# Tuning a minibinder against sporulation initiation phosphotransferase F

The surface this binder covers is made of two helical stretches, the end of a strand and nearby loops, with exposed nonpolar side chains set among many charged ones. It belongs to sporulation initiation phosphotransferase F from Planctomycetota, and the sequence may be just one domain of that protein.

Target: MVPQVLITDDDASYREVLCDALVRRGLRCYQAADGAEALRVIEREPIHMALVDVHMPNVTGLEVIAVLARRAERMPYVLMSAMMDEEIEREAARMRAYKILRKPIRLQVLRDIVCGGLAETYGWRPS

Starting binder, 79 residues: MKREDRRKRYDELMARMEGFLDDPSQPYEDMEAVAAEIHELIKLFTGKEKEELDQAHAEVNYRVAKAMREERLAEAARQ

Structure prediction before any mutation:
Amino acid sequence: MVPQVLITDDDASYREVLCDALVRRGLRCYQAADGAEALRVIEREPIHMALVDVHMPNVTGLEVIAVLARRAERMPYVLMSAMMDEEIEREAARMRAYKILRKPIRLQVLRDIVCGGLAETYGWRPS
Amino acid sequence: MKREDRRKRYDELMARMEGFLDDPSQPYEDMEAVAAEIHELIKLFTGKEKEELDQAHAEVNYRVAKAMREERLAEAARQ
């Protein structure tokens, strides 16, 4: 299978850089600029993993994750934050996020986290 | 490798990535490979120093990745 990864962040340049790094590793990447768009993509596409910015306008990353948690989704999600504090970390843990990472994410770390989550959840291996 | 040698190598590789940002049309050096070496070096540091080196590299890593993508797109458009 070709893993389908969603990147949700309101910075288009940042989304494009992250997606480019994943596509170059053989993954398929989807993008969303806000939480409402992210939820629509997740409903319509076979998303295996989502990276979600905590600090988005309108529907925040935490609100997106809350919806996913209520649906008992198996899909791992990673929270991204420009600022890390104890409250954000506690909320990520409460919602069982796979990881929470400080932005900007180093691309080697991005690939390690994404591949790790896909392997742990789906048994996927890069070819 | 001694701590001084690790930090010196880290500084050297970071300077090469920043030099790429000054002229991203340079075709002869694989910045992805440079970034990968820095990633492995960071693992050899600990504590507050590791956090500082990680954060500094994260900023440069993003800027270089963005510049590399922009150069690839510009080259493709010329062809």
């Amino acid at each position: 299978m070709v893993p389908q990864v969603l990147i949700t962040d309101d910075d288009a340049s940042y989304r494009e850089v992250l997606c480019d790094a994943l596509v170059r590793r053989g993954l398929r990447c989807y993008q969303a600029a806000d939480g409402a768009e992210a939820l629509r993509v997740i409903e319509r596409e076979p998303i295996h993993m989502a990276l979600v910015d905590v600090h988005m306008p309108n529907v925040t990353g935490l609100e997106v994750i809350a919806v996913l948690a209520r649906r008992a989704e198996r899909m791992p999600y990673v929270l991204m934050s420009a600022m890390m504090d104890e409250e954000i970390e506690r909320e990520a843990a409460r919602m069982r996020a796979y990881k929470i990472l400080r932005k900007p994410i180093r691309l080697q770390v991005l690939r390690d986290i994404v591949c790790g989550g896909l392997a742990e959840t789906y048994g996927w291996r890069p070819s | 490798m001694k701590r001084e040698d690790r930090r010196k190598r880290y500084d050297e590789l970071m300077a090469r990535m920043e030099g790429f940002l000054d002229d991203p049309s340079q075709p002869y050096e694989d910045m992805e490979a440079v970034a990968a070496e820095i990633h492995e070096l960071i693992k050899l540091f600990t504590g507050k120093e590791k956090e500082e080196l990680d954060q500094a590299h994260a900023e440069v890593n993003y800027r270089v990745a963005k510049a590399m993508r922009e150069e690839r797109l510009a080259e493709a458009a010329r062809q």

Every structure and effect reported here comes from computation, not measurement.

The binder docks through its second and third helices. Helix 2 faces target Arg106, Gln108, Arg111 and Asp112, while helix 3 runs from target Arg106 across Pro104, Leu107, Tyr14 and Val17 to Glu16, Asp20 and Arg24. Each variant is compared with the template, meaning the best design so far.

## Q55E

Q55E is classified as strongly affinity-reducing in the prediction. Binder Gln55, on helix 3, only grazes target Arg102. A glutamate might seem a natural partner for that arginine, but the variant has no reliable docked arrangement, and so light a contact does not explain why.

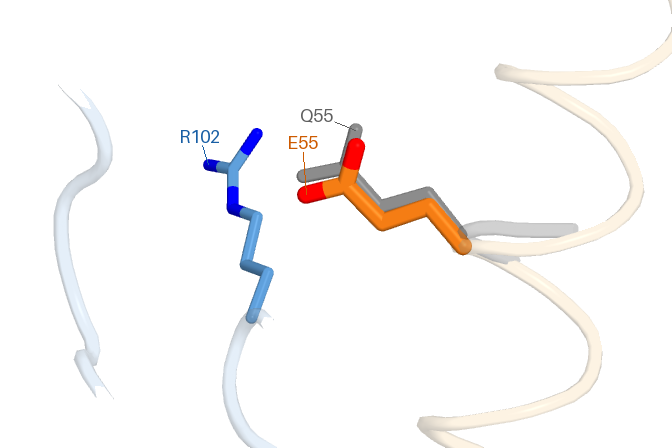
Q55E near target Arg102, overlaid on the earlier design's pose, with the old side chain gray, the new one orange and target residues blue. These views use one predicted model apiece and draw its polar contacts as dashes; the text follows the consensus of the predictions, so the two can differ.

## A35E

The A35E variant should bind more tightly than the template. Binder Ala35, on helix 2, hardly reaches target Gln108. Glutamate hydrogen-bonds to that residue's backbone, rests against target Leu107 and takes over a salt bridge to target Arg111 from binder Glu32. A longer, acidic side chain apparently suits this basic patch. A35E joins the template.

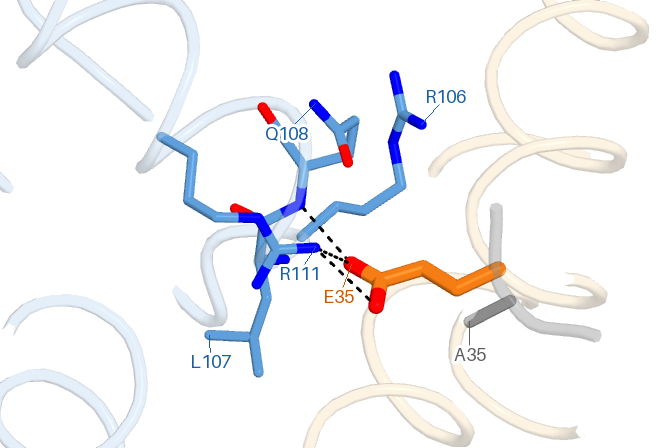
A35E with target Arg106, Leu107, Gln108 and Arg111.

## A65T

With A65T, predicted binding falls sharply. Binder Ala65, on helix 3, sits against target Leu107, and with threonine the complex cannot be placed with confidence. The branched, polar side chain may fit poorly in a tight nonpolar spot, and it also favors helix less than alanine does.

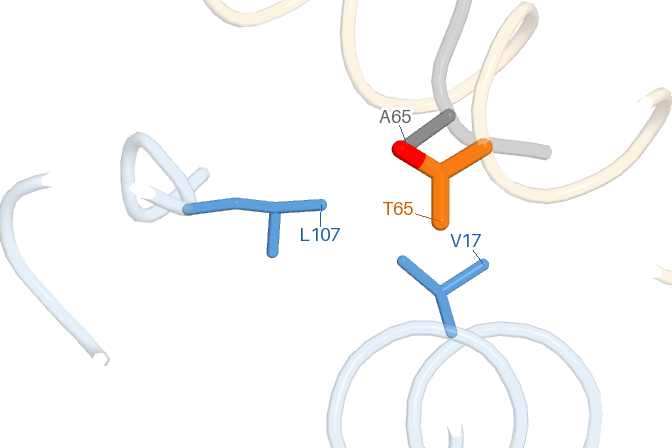
A65T with target Val17 and Leu107.

## Y28V, D54E and A65H

Together, Y28V, D54E and A65H greatly destabilize the modelled complex. In the template, binder Tyr28 has no consistent target contact, Asp54 pairs with target Arg106, and Ala65 touches target Leu107. No dependable pose emerges. Crowding at position 65 would agree with the threonine result, but the three effects cannot be separated.

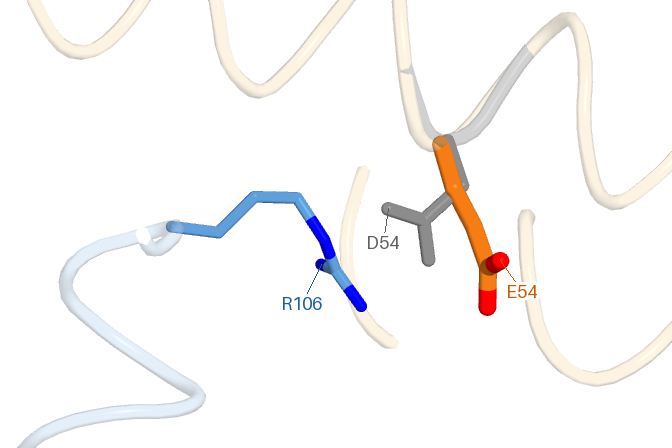
D54E beside target Arg106, overlaid on the earlier design's pose.

## D54F

D54F comes out as strongly affinity-reducing in the model. Binder Asp54, on helix 3, both packs against target Arg106 and forms a salt bridge with it. Phenylalanine removes the charge and adds bulk, and the docking becomes uncertain. The short carboxylate probably helps hold that arginine in place.

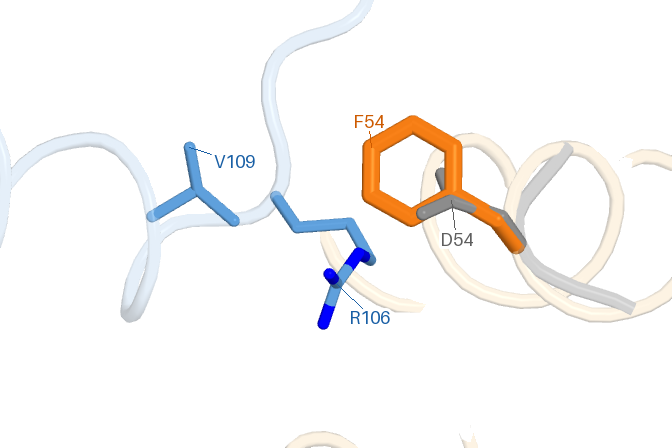
D54F near target Arg106 and Val109, overlaid on the earlier design's pose.

## H39E

The H39E variant is expected to bind less tightly than the template. Binder His39, on helix 2, hydrogen-bonds to target Arg106 and Asp112 and leans on Gln108. Glutamate only skims Arg106 and Gln108, perhaps because Asp112 repels it. Binder Asn61 picks up contact with Arg106, but binder Glu35 loses its hydrogen bond and salt bridge, and Glu32 loses a salt bridge to target Arg24.

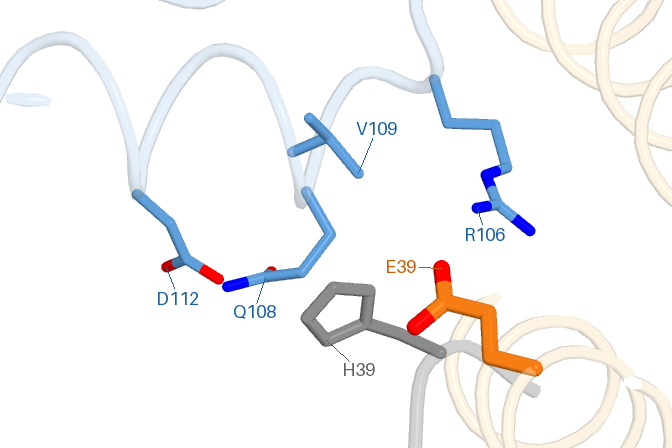
H39E with target Arg106, Gln108, Val109 and Asp112.

## R72K

Following R72K, computed binding is reduced. Binder Arg72, on helix 3, forms a salt bridge with target Asp20 and lies against target Arg24 despite their like charges. Lysine keeps only the unfavorable proximity to Arg24, and binder Arg69 also slips off Asp20. Arginine's reach and flat guanidinium group seem to matter beyond its charge.

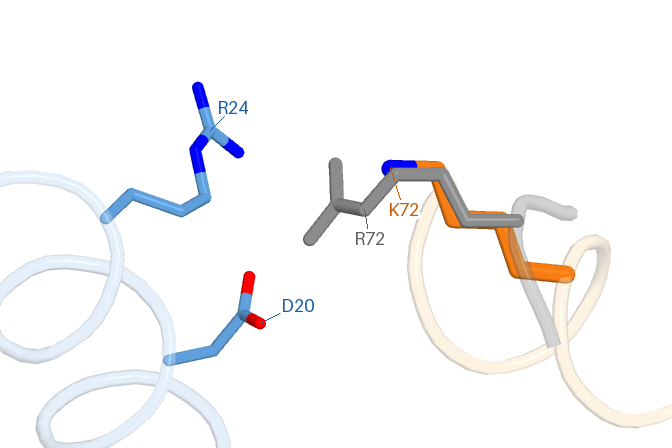
R72K with target Asp20 and Arg24.

## E35Q

The predicted outcome of E35Q is a much less stable complex. Binder Glu35 engages target Leu107, the Gln108 backbone and Arg111, whereas glutamine merely brushes Arg111. Binder Ala58 also loses touch with target Arg106. Since the two side chains are nearly the same size, this points to the negative charge as what makes glutamate useful.

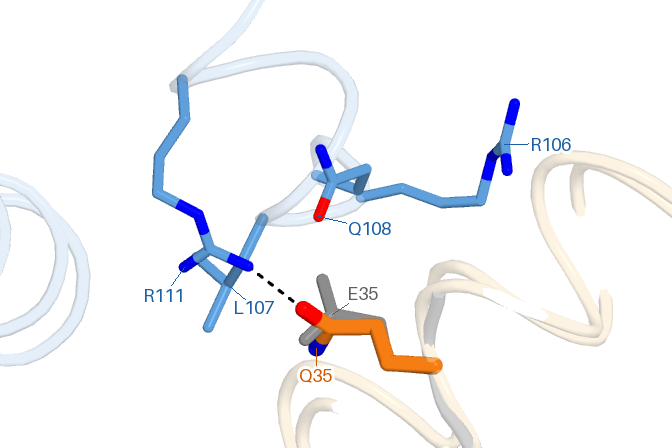
E35Q with target Arg106, Leu107, Gln108 and Arg111.

## K66E

The prediction classes K66E as strongly affinity-reducing. Binder Lys66, on helix 3, lies against target Val17, and the glutamate variant finds no convincing pose. Reversing the charge near target Glu16 and Asp20 could cause repulsion, and the shorter chain offers the valine less nonpolar surface.

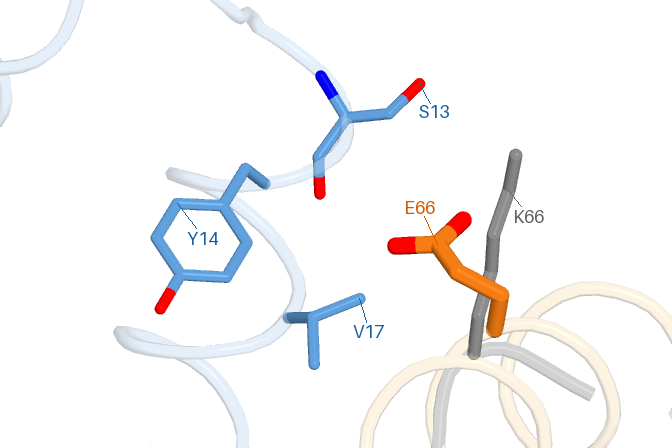
K66E near target Ser13, Tyr14 and Val17, overlaid on the earlier design's pose.

## R16K, E35D and N61H

The variant with R16K, E35D and N61H should bind far less tightly than the template. Binder Arg16, on helix 1, makes no lasting target contact, but Glu35 and Asn61 hydrogen-bond to the target backbone at Gln108 and Leu107, respectively. The new complex is too uncertain to read. Aspartate may fall short and histidine may present the wrong geometry, though neither is tested alone.

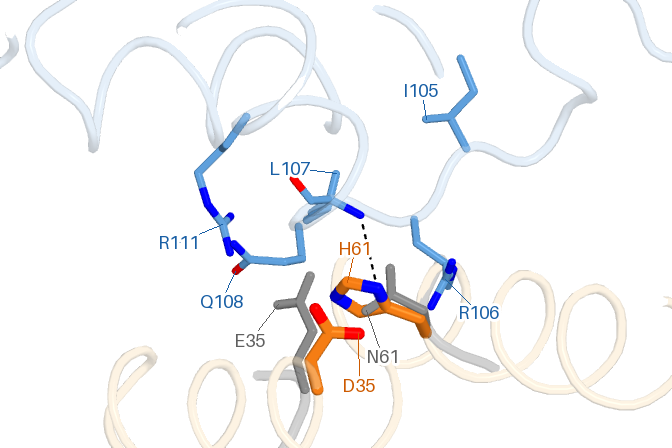
N61H and E35D with target Ile105, Arg106, Leu107, Gln108 and Arg111.

## R6Q, N61Q and V64A

With R6Q, N61Q and V64A, predicted binding is enhanced. Binder Gln61 keeps asparagine's hydrogen bond to the backbone of target Leu107 and adds packing against that residue. Binder positions 6 and 64 have no steady target contact before or after. Elsewhere, binder Lys66 moves from target Val17 to Ser13, and Glu32 lets go of target Arg24. The longer amide is a plausible contributor, but the gain belongs to the set, and all three mutations enter the template.

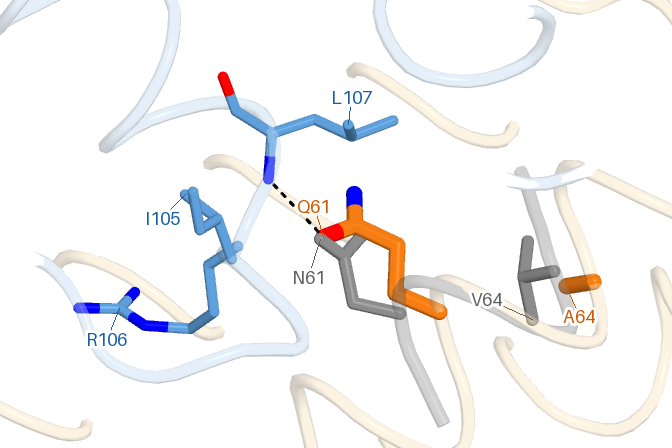
N61Q and V64A with target Ile105, Arg106 and Leu107.

## R69K

R69K greatly destabilizes the computed complex. Binder Arg69, on helix 3, forms a salt bridge with target Glu16. Lysine still touches Glu16 but pairs with target Asp20 instead. Binder Glu35 loses contact with target Leu107, while Glu32 regains target Arg24. Lysine may be competing with binder Arg72 for Asp20, though these exchanges hardly account for so large a drop.

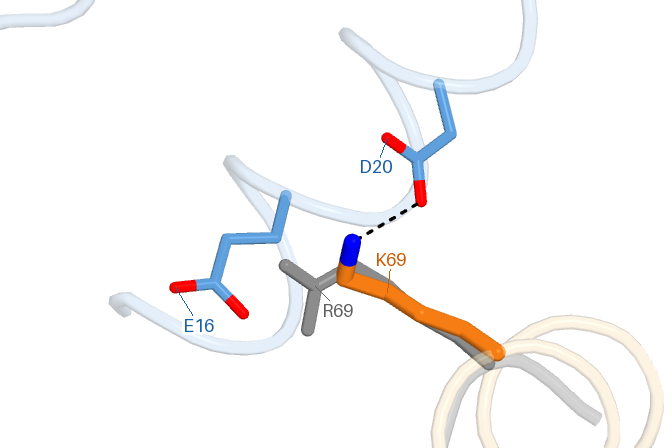
R69K with target Glu16 and Asp20.

## Y28D

Y28D falls in the strongly affinity-reducing class, as predicted by the model. In this template binder Tyr28, on helix 2, rests on target Arg24, and aspartate makes no stable contact. Binder Ile42 and Gln61 gain contacts around target Arg106 and Gln108, but Glu35 loses its hold on target Leu107 and Gln108. The ring may help seat helix 2 in a way that a short acid cannot.

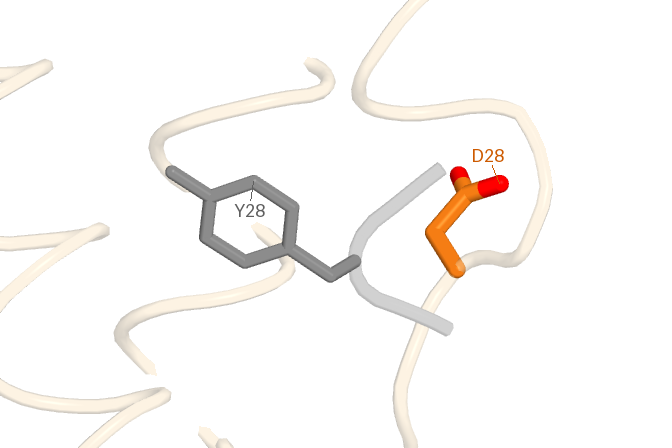
Y28D, with the old binder overlaid on the new pose and no target residue near enough to draw.

## Y28A, E29R and E32F

The variant combining Y28A, E29R and E32F is expected to bind far more weakly than the template. On binder helix 2, Tyr28 lies against target Arg24, while Glu29 and Glu32 lightly touch target Arg24 and Arg111, respectively. No trustworthy pose remains. Losing the ring and two acids while adding an arginine probably suits this basic surface badly, but no single mutation can be blamed.

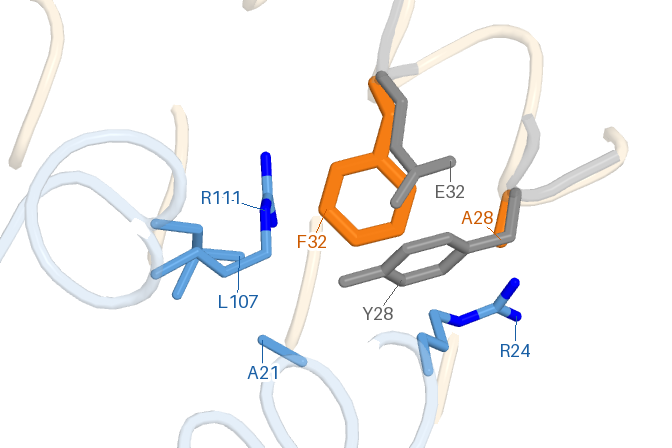
E32F and Y28A with target Ala21, Arg24, Leu107 and Arg111.

## I38F

Following I38F, modelled binding improves. Binder Ile38, on helix 2, has no regular target contact, whereas phenylalanine reaches target Arg106, plausibly making a cation–π interaction. The neighbors rearrange too. Binder Glu35 turns from target Leu107 and Arg111 toward Arg106, Glu32 forms salt bridges with target Arg25 and Arg111, and binder His57 leaves Arg106. I38F is carried into the template.

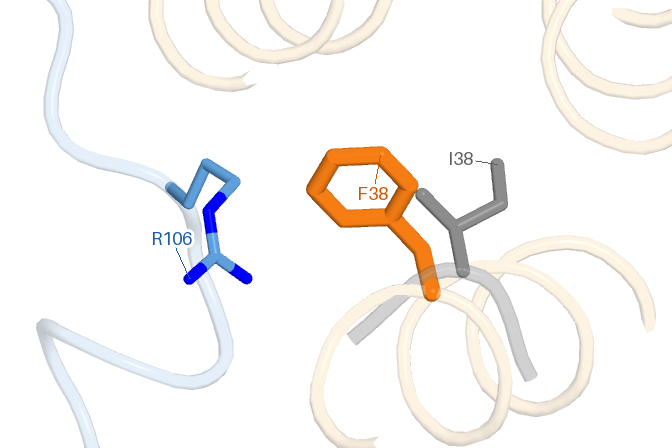
I38F with target Arg106.

## E32S

E32S leaves the predicted stability of the complex about unchanged. Binder Glu32 bridges target Arg25 and Arg111, and serine holds on to neither. These salt bridges come and go between designs, so they may be loose, solvent-exposed pairings worth little. The template keeps Glu32.

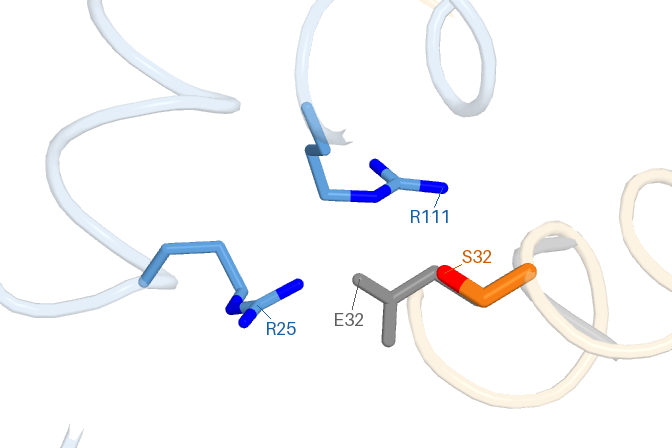
E32S with target Arg25 and Arg111.

## E59G

E59G is classified as roughly affinity-neutral in the prediction. Binder Glu59, on helix 3, packs against target Pro104, which glycine scarcely touches. Binder Ala58 and Tyr62 also cover that proline, which may make this contact redundant. The template keeps Glu59.

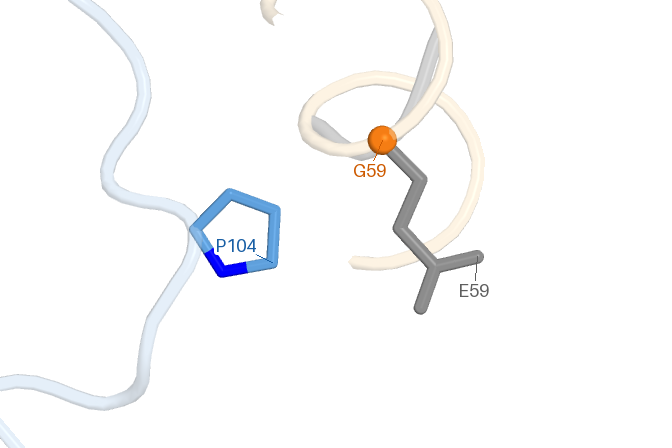
E59G with target Pro104.

## The resulting design

The best design carries R6Q, A35E, I38F, N61Q and V64A. It is predicted to bind far better than the starting binder, with a confidently modelled interface.

Final binder: MKREDQRKRYDELMARMEGFLDDPSQPYEDMEAVEAEFHELIKLFTGKEKEELDQAHAEVQYRAAKAMREERLAEAARQ

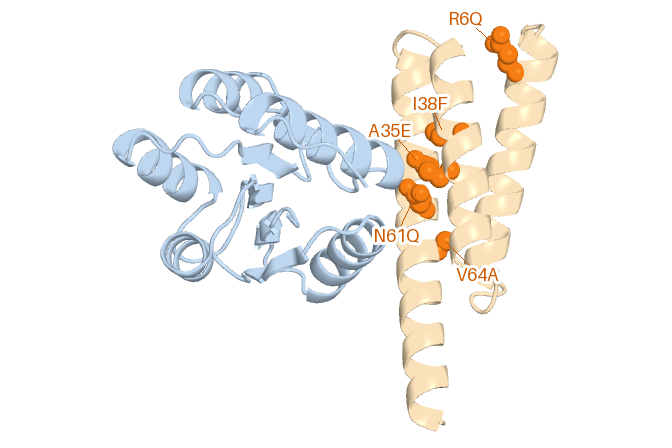
The whole final complex, with the target pale blue, the binder pale orange and side chains that differ from the start as orange spheres.

## What this target wants

The predictions favor surrounding target Arg106 with complementary groups: binder carboxylates at 35 and 54, an aromatic ring at 38, and a histidine at 39 that also reaches target Asp112. Binder Glu35 and Gln61 hydrogen-bond to the target backbone at Gln108 and Leu107, although glutamine's advantage appears only in combination. Binder Ala58 and Tyr62 cover target Pro104, with the tyrosine extending to Tyr14 and Val17, but neither is varied here.

Farther along helix 3, the models prefer a small alanine at binder position 65, lysine over glutamate at 66, and arginines at 69 and 72 facing target Glu16 and Asp20. They also favor keeping binder Tyr28 against target Arg24.

The changes they disfavor are removing the charge from binder Glu35 or Asp54, introducing acids at 28, 39, 55 or 66, enlarging Ala65, and treating lysine as a stand-in for arginine at 69 or 72. Binder positions 32 and 59 look more forgiving, each tolerating a smaller side chain with little predicted change.